A methionine sits exposed on a short helix of this target, with a phenylalanine beside it: a greasy patch, ready for a binder's own greasy side chains. The target is zebrafish serine peptidase inhibitor, Kazal type 2, tandem duplicate 5, and the binder is a nanobody. The structures here are models, and each binding effect is a prediction scored from those modelled interfaces, not a measurement.

Target sequence: MLAQIVLLLCLSVMATADDDCPLVPNCSRYHLPYCTKEHMPVCGTDGITYANECDLCAKMFEEKRNIILISKRGEC

Starting nanobody: QVQLQESGGGLVQAGGSLRLSCKASGIILEDYMVTWYRQAPGKERELVALIWGEGLTYTVDSVKGRFTISRDNVQNTVYLEMNNLKPEDTAVYYCNAQKFGAPLDYWGQGTQVTVSS

Predicted structure:
Amino acid sequence: MLAQIVLLLCLSVMATADDDCPLVPNCSRYHLPYCTKEHMPVCGTDGITYANECDLCAKMFEEKRNIILISKRGEC
Amino acid sequence: QVQLQESGGGLVQAGGSLRLSCKASGIILEDYMVTWYRQAPGKERELVALIWGEGLTYTVDSVKGRFTISRDNVQNTVYLEMNNLKPEDTAVYYCNAQKFGAPLDYWGQGTQVTVSS
């Protein structure tokens, strides 16, 4: 019973929508709008693949319309 | 000196409510993306909710409908209103403030929330 309850709780947390466990980008570390060309892609919660975290931060900073978090590292 | 101070935690029975506060001095929270995280023992810190800009908010699905984040610019305070609390909400709750292009983000020391059945 306890092992099954713990497993179900873990599955419940993991089974939430991808944006339920997103990562908050560390946008304070960049000198926006200047980003390196480093290819370290992230998938935004907006469904867009960004070449790197800085590019995601730059879009959010310049548009100021939506919160964009990292749904997963890598391409969407 | 910049300081974030969380308050409002405590022991509450399941189904109960608490209102957490993150009060800042030395910065204006309106200019910051303010995030509530929580950390249960032995687990990694996880996102709960955040507020940015002119009141844009995001709340994770596991607490959506039960938790509400808000900001009072006069009091320079961000709140997390927690309703219908469950034992799995038991954690230390932290607030974080980051401003795009500023080199430092800030953390509070955390406030304990304990939900008993």

Numbering simply counts along each chain as shown. The methionine is the target's Met60, and its neighbor is Phe61. Around them lie Cys27 and Ser28, the loop residues Pro22 and Val24, and a strip from Lys64 to Leu69. The nanobody reaches this surface mostly with its second and third binding loops, CDR2 and CDR3. Each design below is compared with the template, the best design so far.

## Design 1: W52Y, Y58F and F100L

Three changes come together. In CDR2, Trp52 lies against the target's Met60, Lys64 and Ile67, while Tyr58 covers Pro22 and Leu69 and hydrogen-bonds to the backbone of Asp19. In CDR3, Phe100 sits among Cys27, Leu32, Met60 and Phe61.

W52Y, Y58F and F100L together are predicted to be a gain for binding, and this design becomes the template. Tyr52 keeps Met60 and Ile67, Phe58 keeps its greasy contacts but loses the hydrogen bond, and Leu100 lets go of only Leu32. The backbone of Gly101 now hydrogen-bonds to that of Cys27. Perhaps the smaller Leu100 suits the patch better, but the three effects can't be separated here.

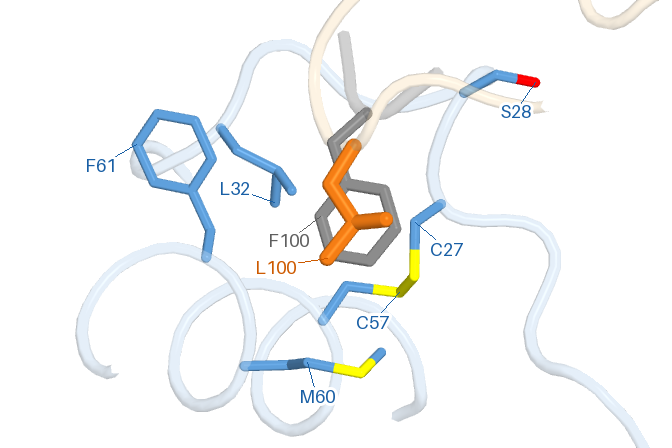
F100L in close-up, with the old side chain gray, the new one orange and the target's residues, including Cys27, Met60 and Phe61, blue. Throughout, dashed lines are the polar contacts of just the one model drawn; the text goes by what most predictions agree on, which may be fewer bonds.

## Design 2: A102V

Ala102, in CDR3, just grazes the target's Ser28. Valine is a modest step up in size.

Let's talk about A102V. It is predicted to hurt binding to the target, so the template stands. The model no longer settles on a reliable placement, leaving no new contacts to read. A likely reason is bulk: valine may be too large for this spot near Ser28.

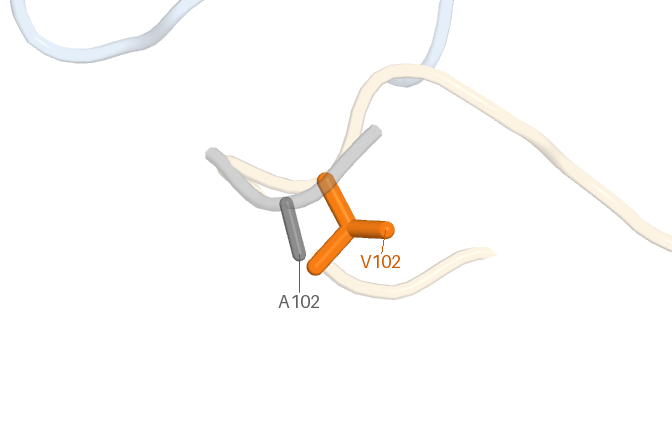
A102V in close-up, where no target residue is close enough to be drawn.

## Design 3: Y52P, Q98I and G101P

Tyr52 touches the target's Met60 and Ile67. The side chain of Gln98 hydrogen-bonds to the backbone of Pro25, Cys27 and Ser28, and Gly101 has its backbone bond with Cys27.

If Y52P, Q98I and G101P are engineered into this binder, the target is expected to find it a far looser partner. The template is kept. The modelled interface is too uncertain to give contacts. Isoleucine has no polar group to replace Gln98's hydrogen bonds, which may be part of the trouble, though any of the three could contribute.

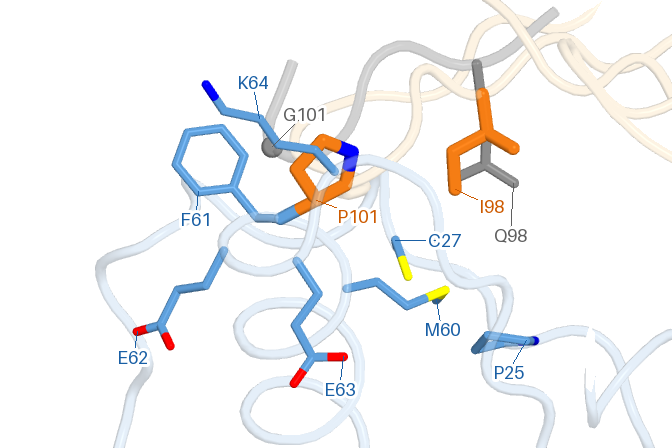
Q98I and G101P in close-up, near the target's Pro25, Cys27, Met60, Phe61 and Lys64.

## Design 4: F58L

This single change replaces Phe58, which rests on the target's Pro22 and Leu69, with another greasy but smaller residue.

On the matter of F58L, binding is predicted to suffer badly, and the template is unchanged. No dependable interface comes out of the model. Since leucine is also greasy, the likely lesson is that Pro22 and Leu69 want the larger, flat aromatic ring.

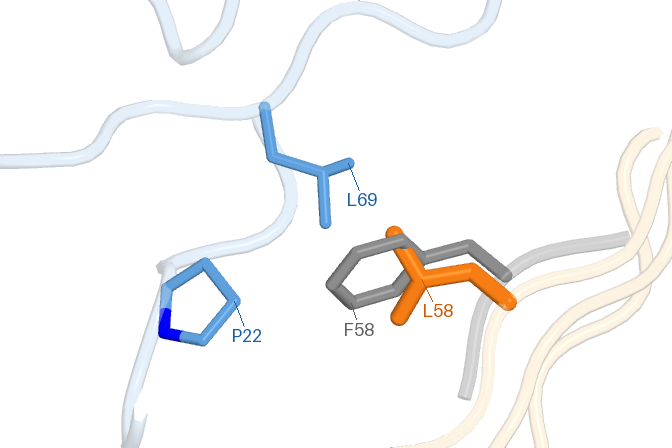
F58L in close-up, beside the target's Pro22 and Leu69.

## Design 5: L100R

Leu100 nestles against the target's Cys27, Met60 and Phe61. Arginine puts a long, positively charged side chain there.

Following L100R, binding to the target is predicted to be reduced, so the template carries on. The new side chain has no trustworthy placement. The probable reason is charge: arginine is costly to bury among greasy neighbors.

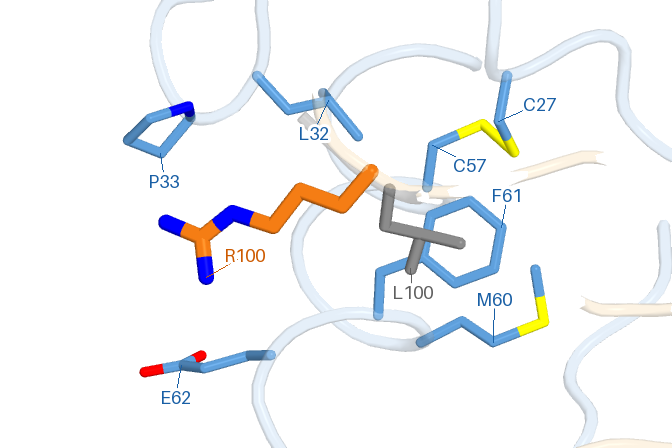
L100R in close-up, near the target's Cys27, Leu32, Met60, Phe61 and Glu62.

## Design 6: Y52W and A102G

Tyr52 touches the target's Met60 and Ile67, and Ala102 grazes Ser28. The first change restores the starting tryptophan; the second strips position 102 down to glycine.

The entry for Y52W with A102G lists its predicted effect on binding as strongly favorable, and the pair becomes the new template. Trp52 now leans on Ile67, which Phe58 also reaches. The backbone of Gly102 hydrogen-bonds to that of Ser28. A larger aromatic surface and a slimmer CDR3 may both help, but they arrive together, so neither earns sole credit.

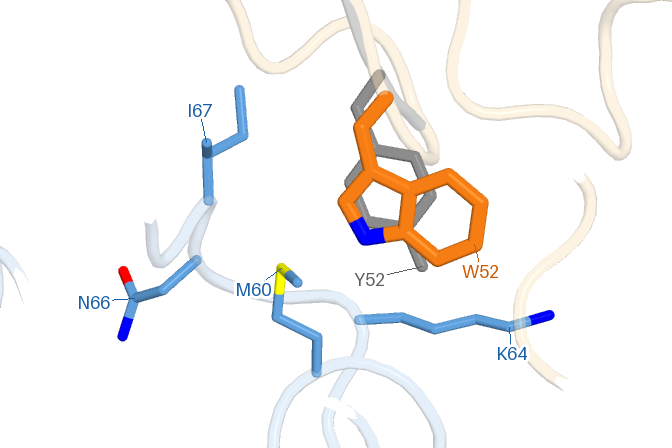
Y52W in close-up, near the target's Met60, Lys64, Asn66 and Ile67.

## Design 7: L56M, G101F and L104T

Leu56, in CDR2, covers the target's Arg65, Asn66 and Ile67. Gly101 has its backbone bond with Cys27, and Leu104 only skims Ser28.

L56M, G101F and L104T together are predicted to be a large loss for binding, and the template is retained. The model can't place this interface with confidence. Phenylalanine is far bulkier than glycine and may crowd the close approach to Cys27, but the design doesn't isolate that change.

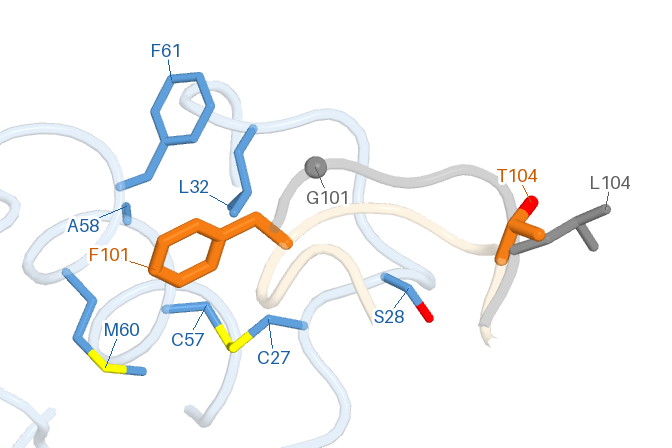
G101F and L104T in close-up, with the variant laid onto the earlier design's pose near the target's Cys27, Ser28, Met60 and Phe61.

## Design 8: G102A, L104F and D105T

All three residues lie in CDR3 near the target's Ser28. Gly102 makes a backbone hydrogen bond with it, while Leu104 and Asp105 merely come close.

Let's talk about G102A, L104F and D105T. Together they aren't predicted to change binding to the target noticeably, and the template stays put. Thr105 gains a hydrogen bond with Ser28, while the one from position 102 disappears, as does the contact between the binder's Asp61 and the target's Asp20. The gained and lost polar contacts may roughly cancel.

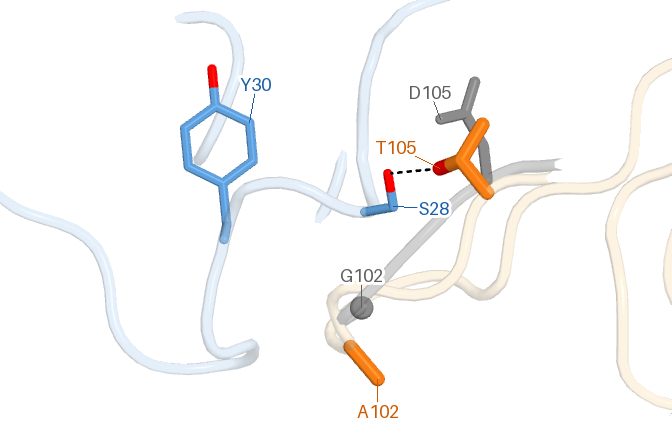
G102A and D105T in close-up, near the target's Ser28 and Tyr30.

## Design 9: Y32F and D105N

Tyr32, in CDR1, has no steady contact with the target. Asp105 comes near Ser28 without a firm interaction.

If Y32F and D105N are engineered into this binder, the target is expected to find it an essentially unchanged partner. The template remains. Asn105 gains a hydrogen bond with Ser28, but Gly102 loses its own, and Asp61 again drops its contact with Asp20. Another trade of polar contacts is a reasonable reading, with Phe32 still touching nothing steadily.

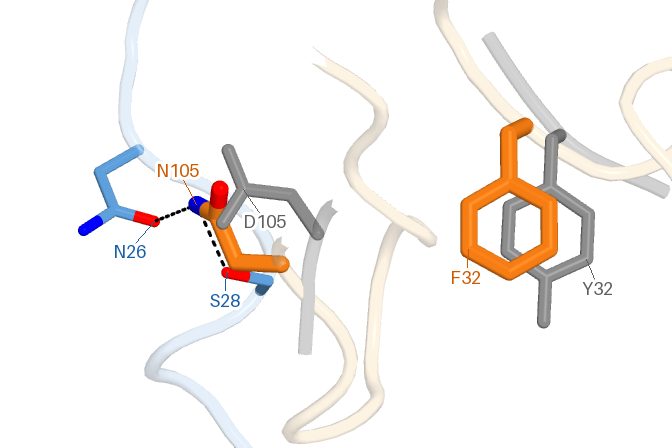
D105N and Y32F in close-up, near the target's Asn26 and Ser28.

## Design 10: L50M, F58W and L100P

Leu50, in CDR2, touches the target's Val24, Ile67 and Leu69. Phe58 covers Pro22, Ile67 and Leu69, and Leu100 holds Cys27, Met60 and Phe61.

On the matter of L50M, F58W and L100P, binding is predicted to suffer heavily, so the template is not replaced. Met50 and Trp58 keep their predecessors' contacts. Pro100 reaches only Leu32 and Phe61, Gly101's backbone bond moves from Cys27 to Tyr30, and Gly102's is lost. Trp52 gains Met60 and Phe61. Proline's rigidity may disturb CDR3, although the other two changes can't be cleared.

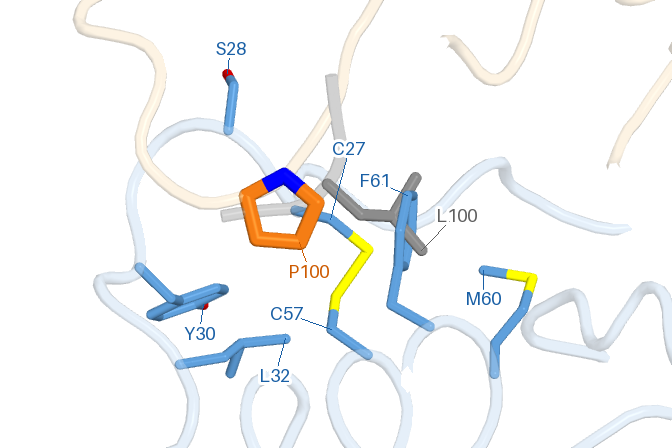
L100P in close-up, near the target's Cys27, Ser28, Tyr30, Leu32, Met60 and Phe61.

## Design 11: L50G and L104F

Leu50 again starts against the target's Val24, Ile67 and Leu69, and Leu104 skims Ser28.

Following L50G and L104F, binding to the target is predicted to be greatly reduced, and the template holds. Gly50 scarcely meets Ile67, and Phe104 is still only near Ser28. Phe58 loses Pro22, and Asp61 loses Asp20. Glycine has no side chain to cover the greasy surface, which probably matters, though the design pairs two changes.

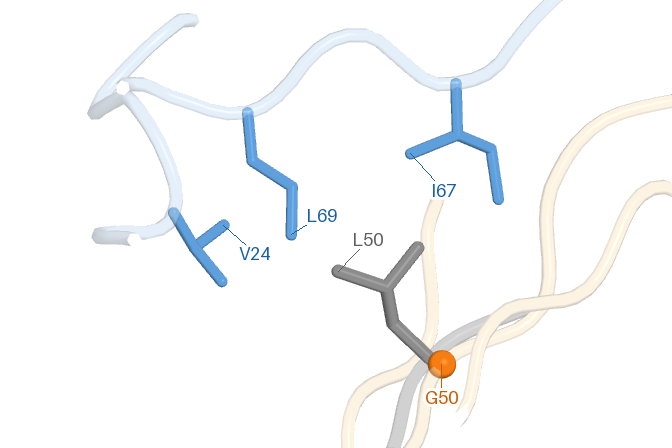
L50G in close-up, beside the target's Val24, Ile67 and Leu69.

## Design 12: L104Q

Here Leu104, at the edge of the interface near the target's Ser28, is changed alone. Glutamine is similar in length but polar.

The entry for L104Q lists its predicted effect on binding as favorable, and it joins the template. Gln104 has the same light contact with Ser28 as before, so the contacts don't explain the gain.

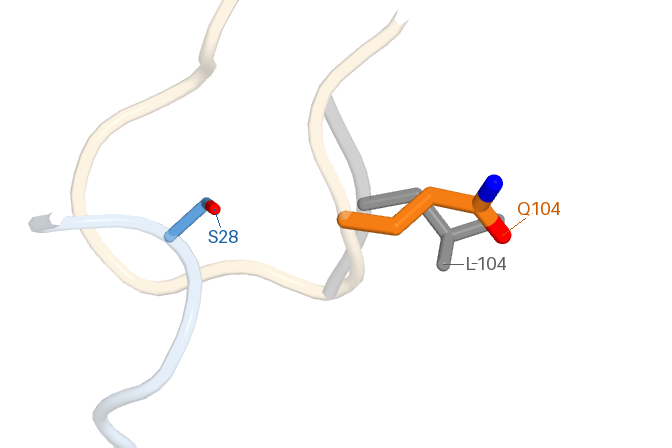
L104Q in close-up, beside the target's Ser28.

## Design 13: T35V, L50P and L100I

Thr35, in CDR1, approaches the target's Val24. Leu50 covers Val24, Ile67 and Leu69, and Leu100 covers Cys27, Met60 and Phe61.

T35V, L50P and L100I together are predicted to be a large loss for binding; the template is kept. Val35 now rests on Val24, Pro50 loses that residue, and Ile100 keeps all its contacts. Asp31 gains a salt bridge with Lys64, and the backbone of Gly55 bonds to that of Arg65. Yet Met33 loses Met60, and Leu56 loses Arg65 and Asn66. The lost greasy cover may outweigh the polar gains, with no single change to blame.

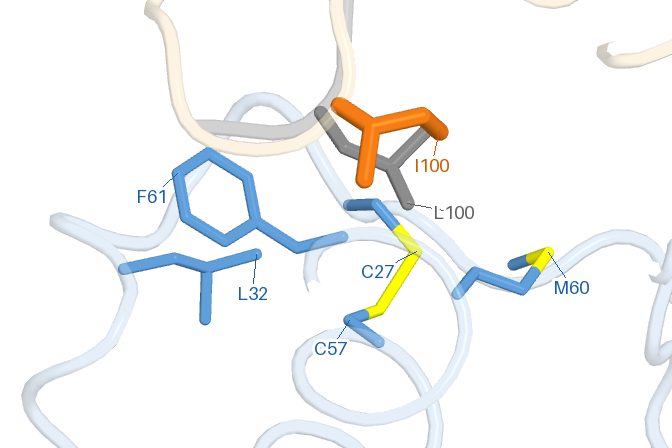
L100I in close-up, with the old binder laid onto the new pose near the target's Cys27, Leu32, Met60 and Phe61.

## Design 14: T35Y and T57V

Thr35 lies near the target's Val24, and Thr57, in CDR2, near Ile67. Both contacts are light.

Let's talk about T35Y and T57V. Together they are predicted to hurt binding to the target badly, and the template is untouched. The model offers no reliable contacts. Tyrosine is much larger than threonine and may not fit near Val24, but T57V can't be ruled out as a cause.

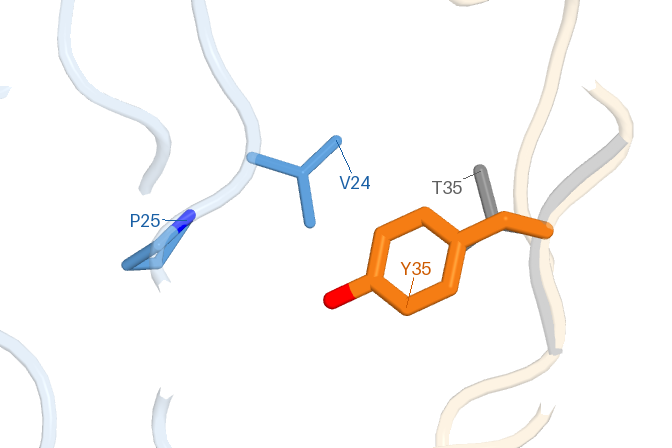
T35Y in close-up, with the variant laid onto the earlier design's pose near the target's Val24 and Pro25.

## Design 15: G101A and D105F

Gly101 holds the backbone of the target's Cys27 with its own, and Asp105 comes close to Ser28.

If G101A and D105F are engineered into this binder, the target is expected to find it a much looser partner. The template survives. Ala101 now touches Phe61, and Phe105 meets Asn26 and Ser28, but the backbone bonds from positions 101 and 102 both vanish. Those losses probably outweigh the added greasy contact.

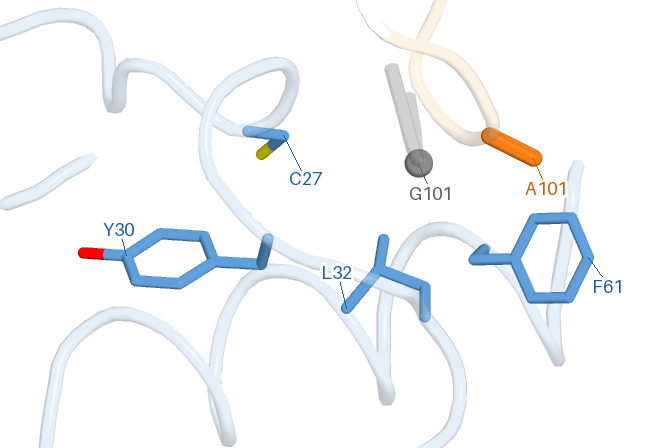
G101A in close-up, near the target's Cys27, Tyr30, Leu32 and Phe61.

## Design 16: L50Y, K99T and P103L

Leu50 lies on the target's Val24, Ile67 and Leu69. Lys99 passes near Cys27 and Ser28, and Pro103 near Ser28.

On the matter of L50Y, K99T and P103L, binding is predicted to suffer badly, leaving the template as it was. No contact can be assigned with confidence. Tyrosine's bulk and polar hydroxyl may suit the greasy site at position 50 poorly, but all three changes remain suspects.

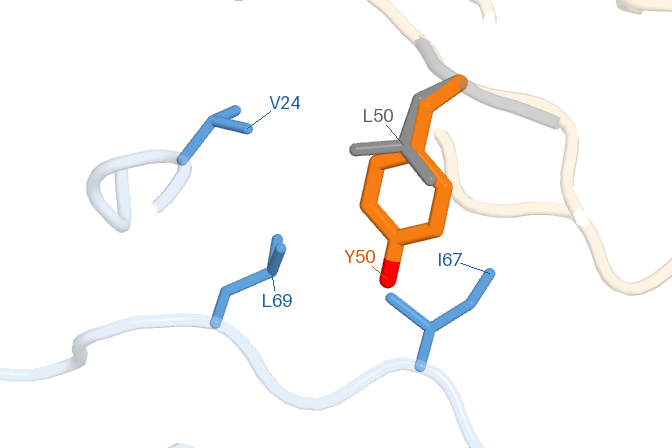
L50Y in close-up, with the variant laid onto the earlier design's pose near the target's Val24, Ile67 and Leu69.

## Design 17: L100F and Q104T

L100F brings back the starting residue in place of Leu100, which touches the target's Cys27, Met60 and Phe61. Gln104 is the light neighbor of Ser28.

Following L100F and Q104T, binding to the target is predicted to be reduced, and the template stays. Phe100 keeps every contact and adds Leu32, while Thr104 still only skims Ser28. The contacts don't explain the loss; phenylalanine's extra bulk may be one factor.

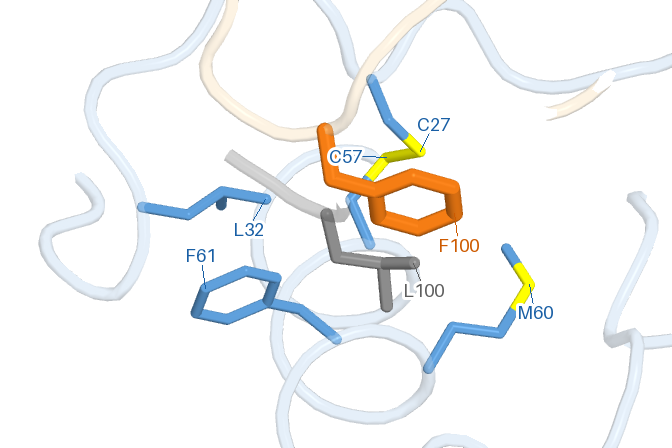
L100F in close-up, near the target's Cys27, Leu32, Met60 and Phe61.

## Design 18: L100Y

Leu100 is changed alone, from its place against the target's Cys27, Met60 and Phe61 to a larger aromatic residue with a hydroxyl.

The entry for L100Y lists its predicted effect on binding as strongly unfavorable, so the template is final. Tyr100 touches Leu32 and Phe61 but gives up Cys27 and Met60. Trp52 gains Phe61, Leu50 loses Val24, and the backbone bonds from Gly101 and Gly102 disappear. A bulkier, more polar side chain seems to fit this patch poorly.

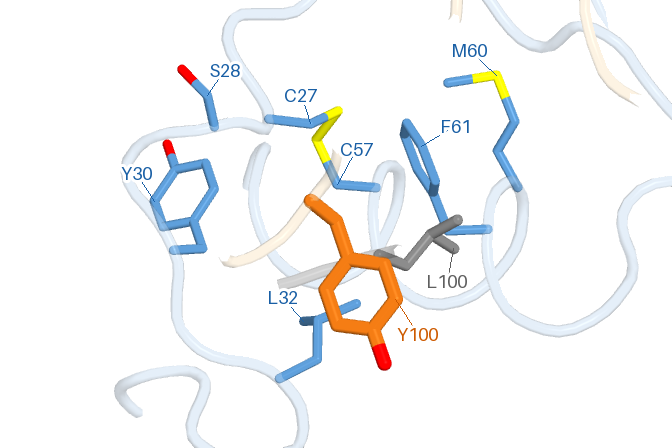
L100Y in close-up, near the target's Cys27, Tyr30, Leu32, Met60 and Phe61.

## The best design

The best design is the one reached with L104Q. Compared with the start, it carries Y58F, F100L, A102G and L104Q, with Trp52 back in place, and it is predicted to bind far better.

Final nanobody: QVQLQESGGGLVQAGGSLRLSCKASGIILEDYMVTWYRQAPGKERELVALIWGEGLTFTVDSVKGRFTISRDNVQNTVYLEMNNLKPEDTAVYYCNAQKLGGPQDYWGQGTQVTVSS

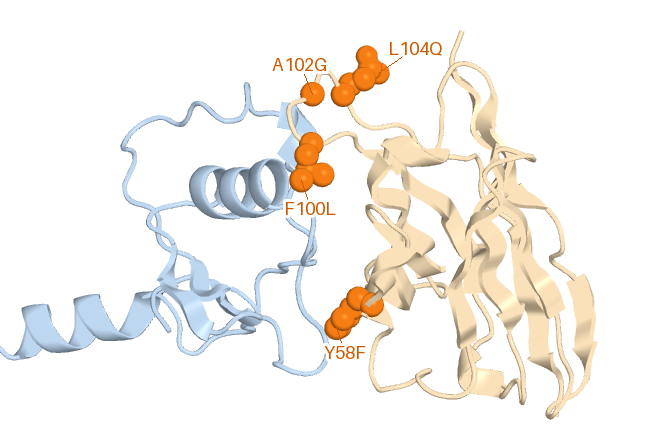
The whole final complex, with the target pale blue, the binder pale orange and the side chains that differ from the start shown as orange spheres.

## What this target wants from a binder

The predictions favor a compact greasy residue at position 100, facing the target's Cys27, Met60 and Phe61. Leucine does best; arginine and tyrosine each lose on their own, and phenylalanine, proline and isoleucine appear only in losing combinations.

In CDR2, position 58 favors phenylalanine over leucine against Pro22 and Leu69. Position 50 favors leucine against Val24, Ile67 and Leu69, since every design that replaces it loses, always alongside other changes. Tryptophan at 52 belongs to the best design, though tyrosine there was also part of a gain.

The rest of CDR3 should stay slim and keep its hydrogen bonds. Gln98 and Gly101 are best left alone, as every design changing them loses, though never through one change by itself. Position 102 favors glycine, may tolerate alanine, and should avoid valine. At the edge, glutamine at 104 is favored for reasons the contacts don't show, and threonine or asparagine at 105 looks tolerable.

One open question is the binder's Asp61, which sits near the target's Asp20. Like charges repel, but no design changes that residue, so its replacement remains untested even in prediction.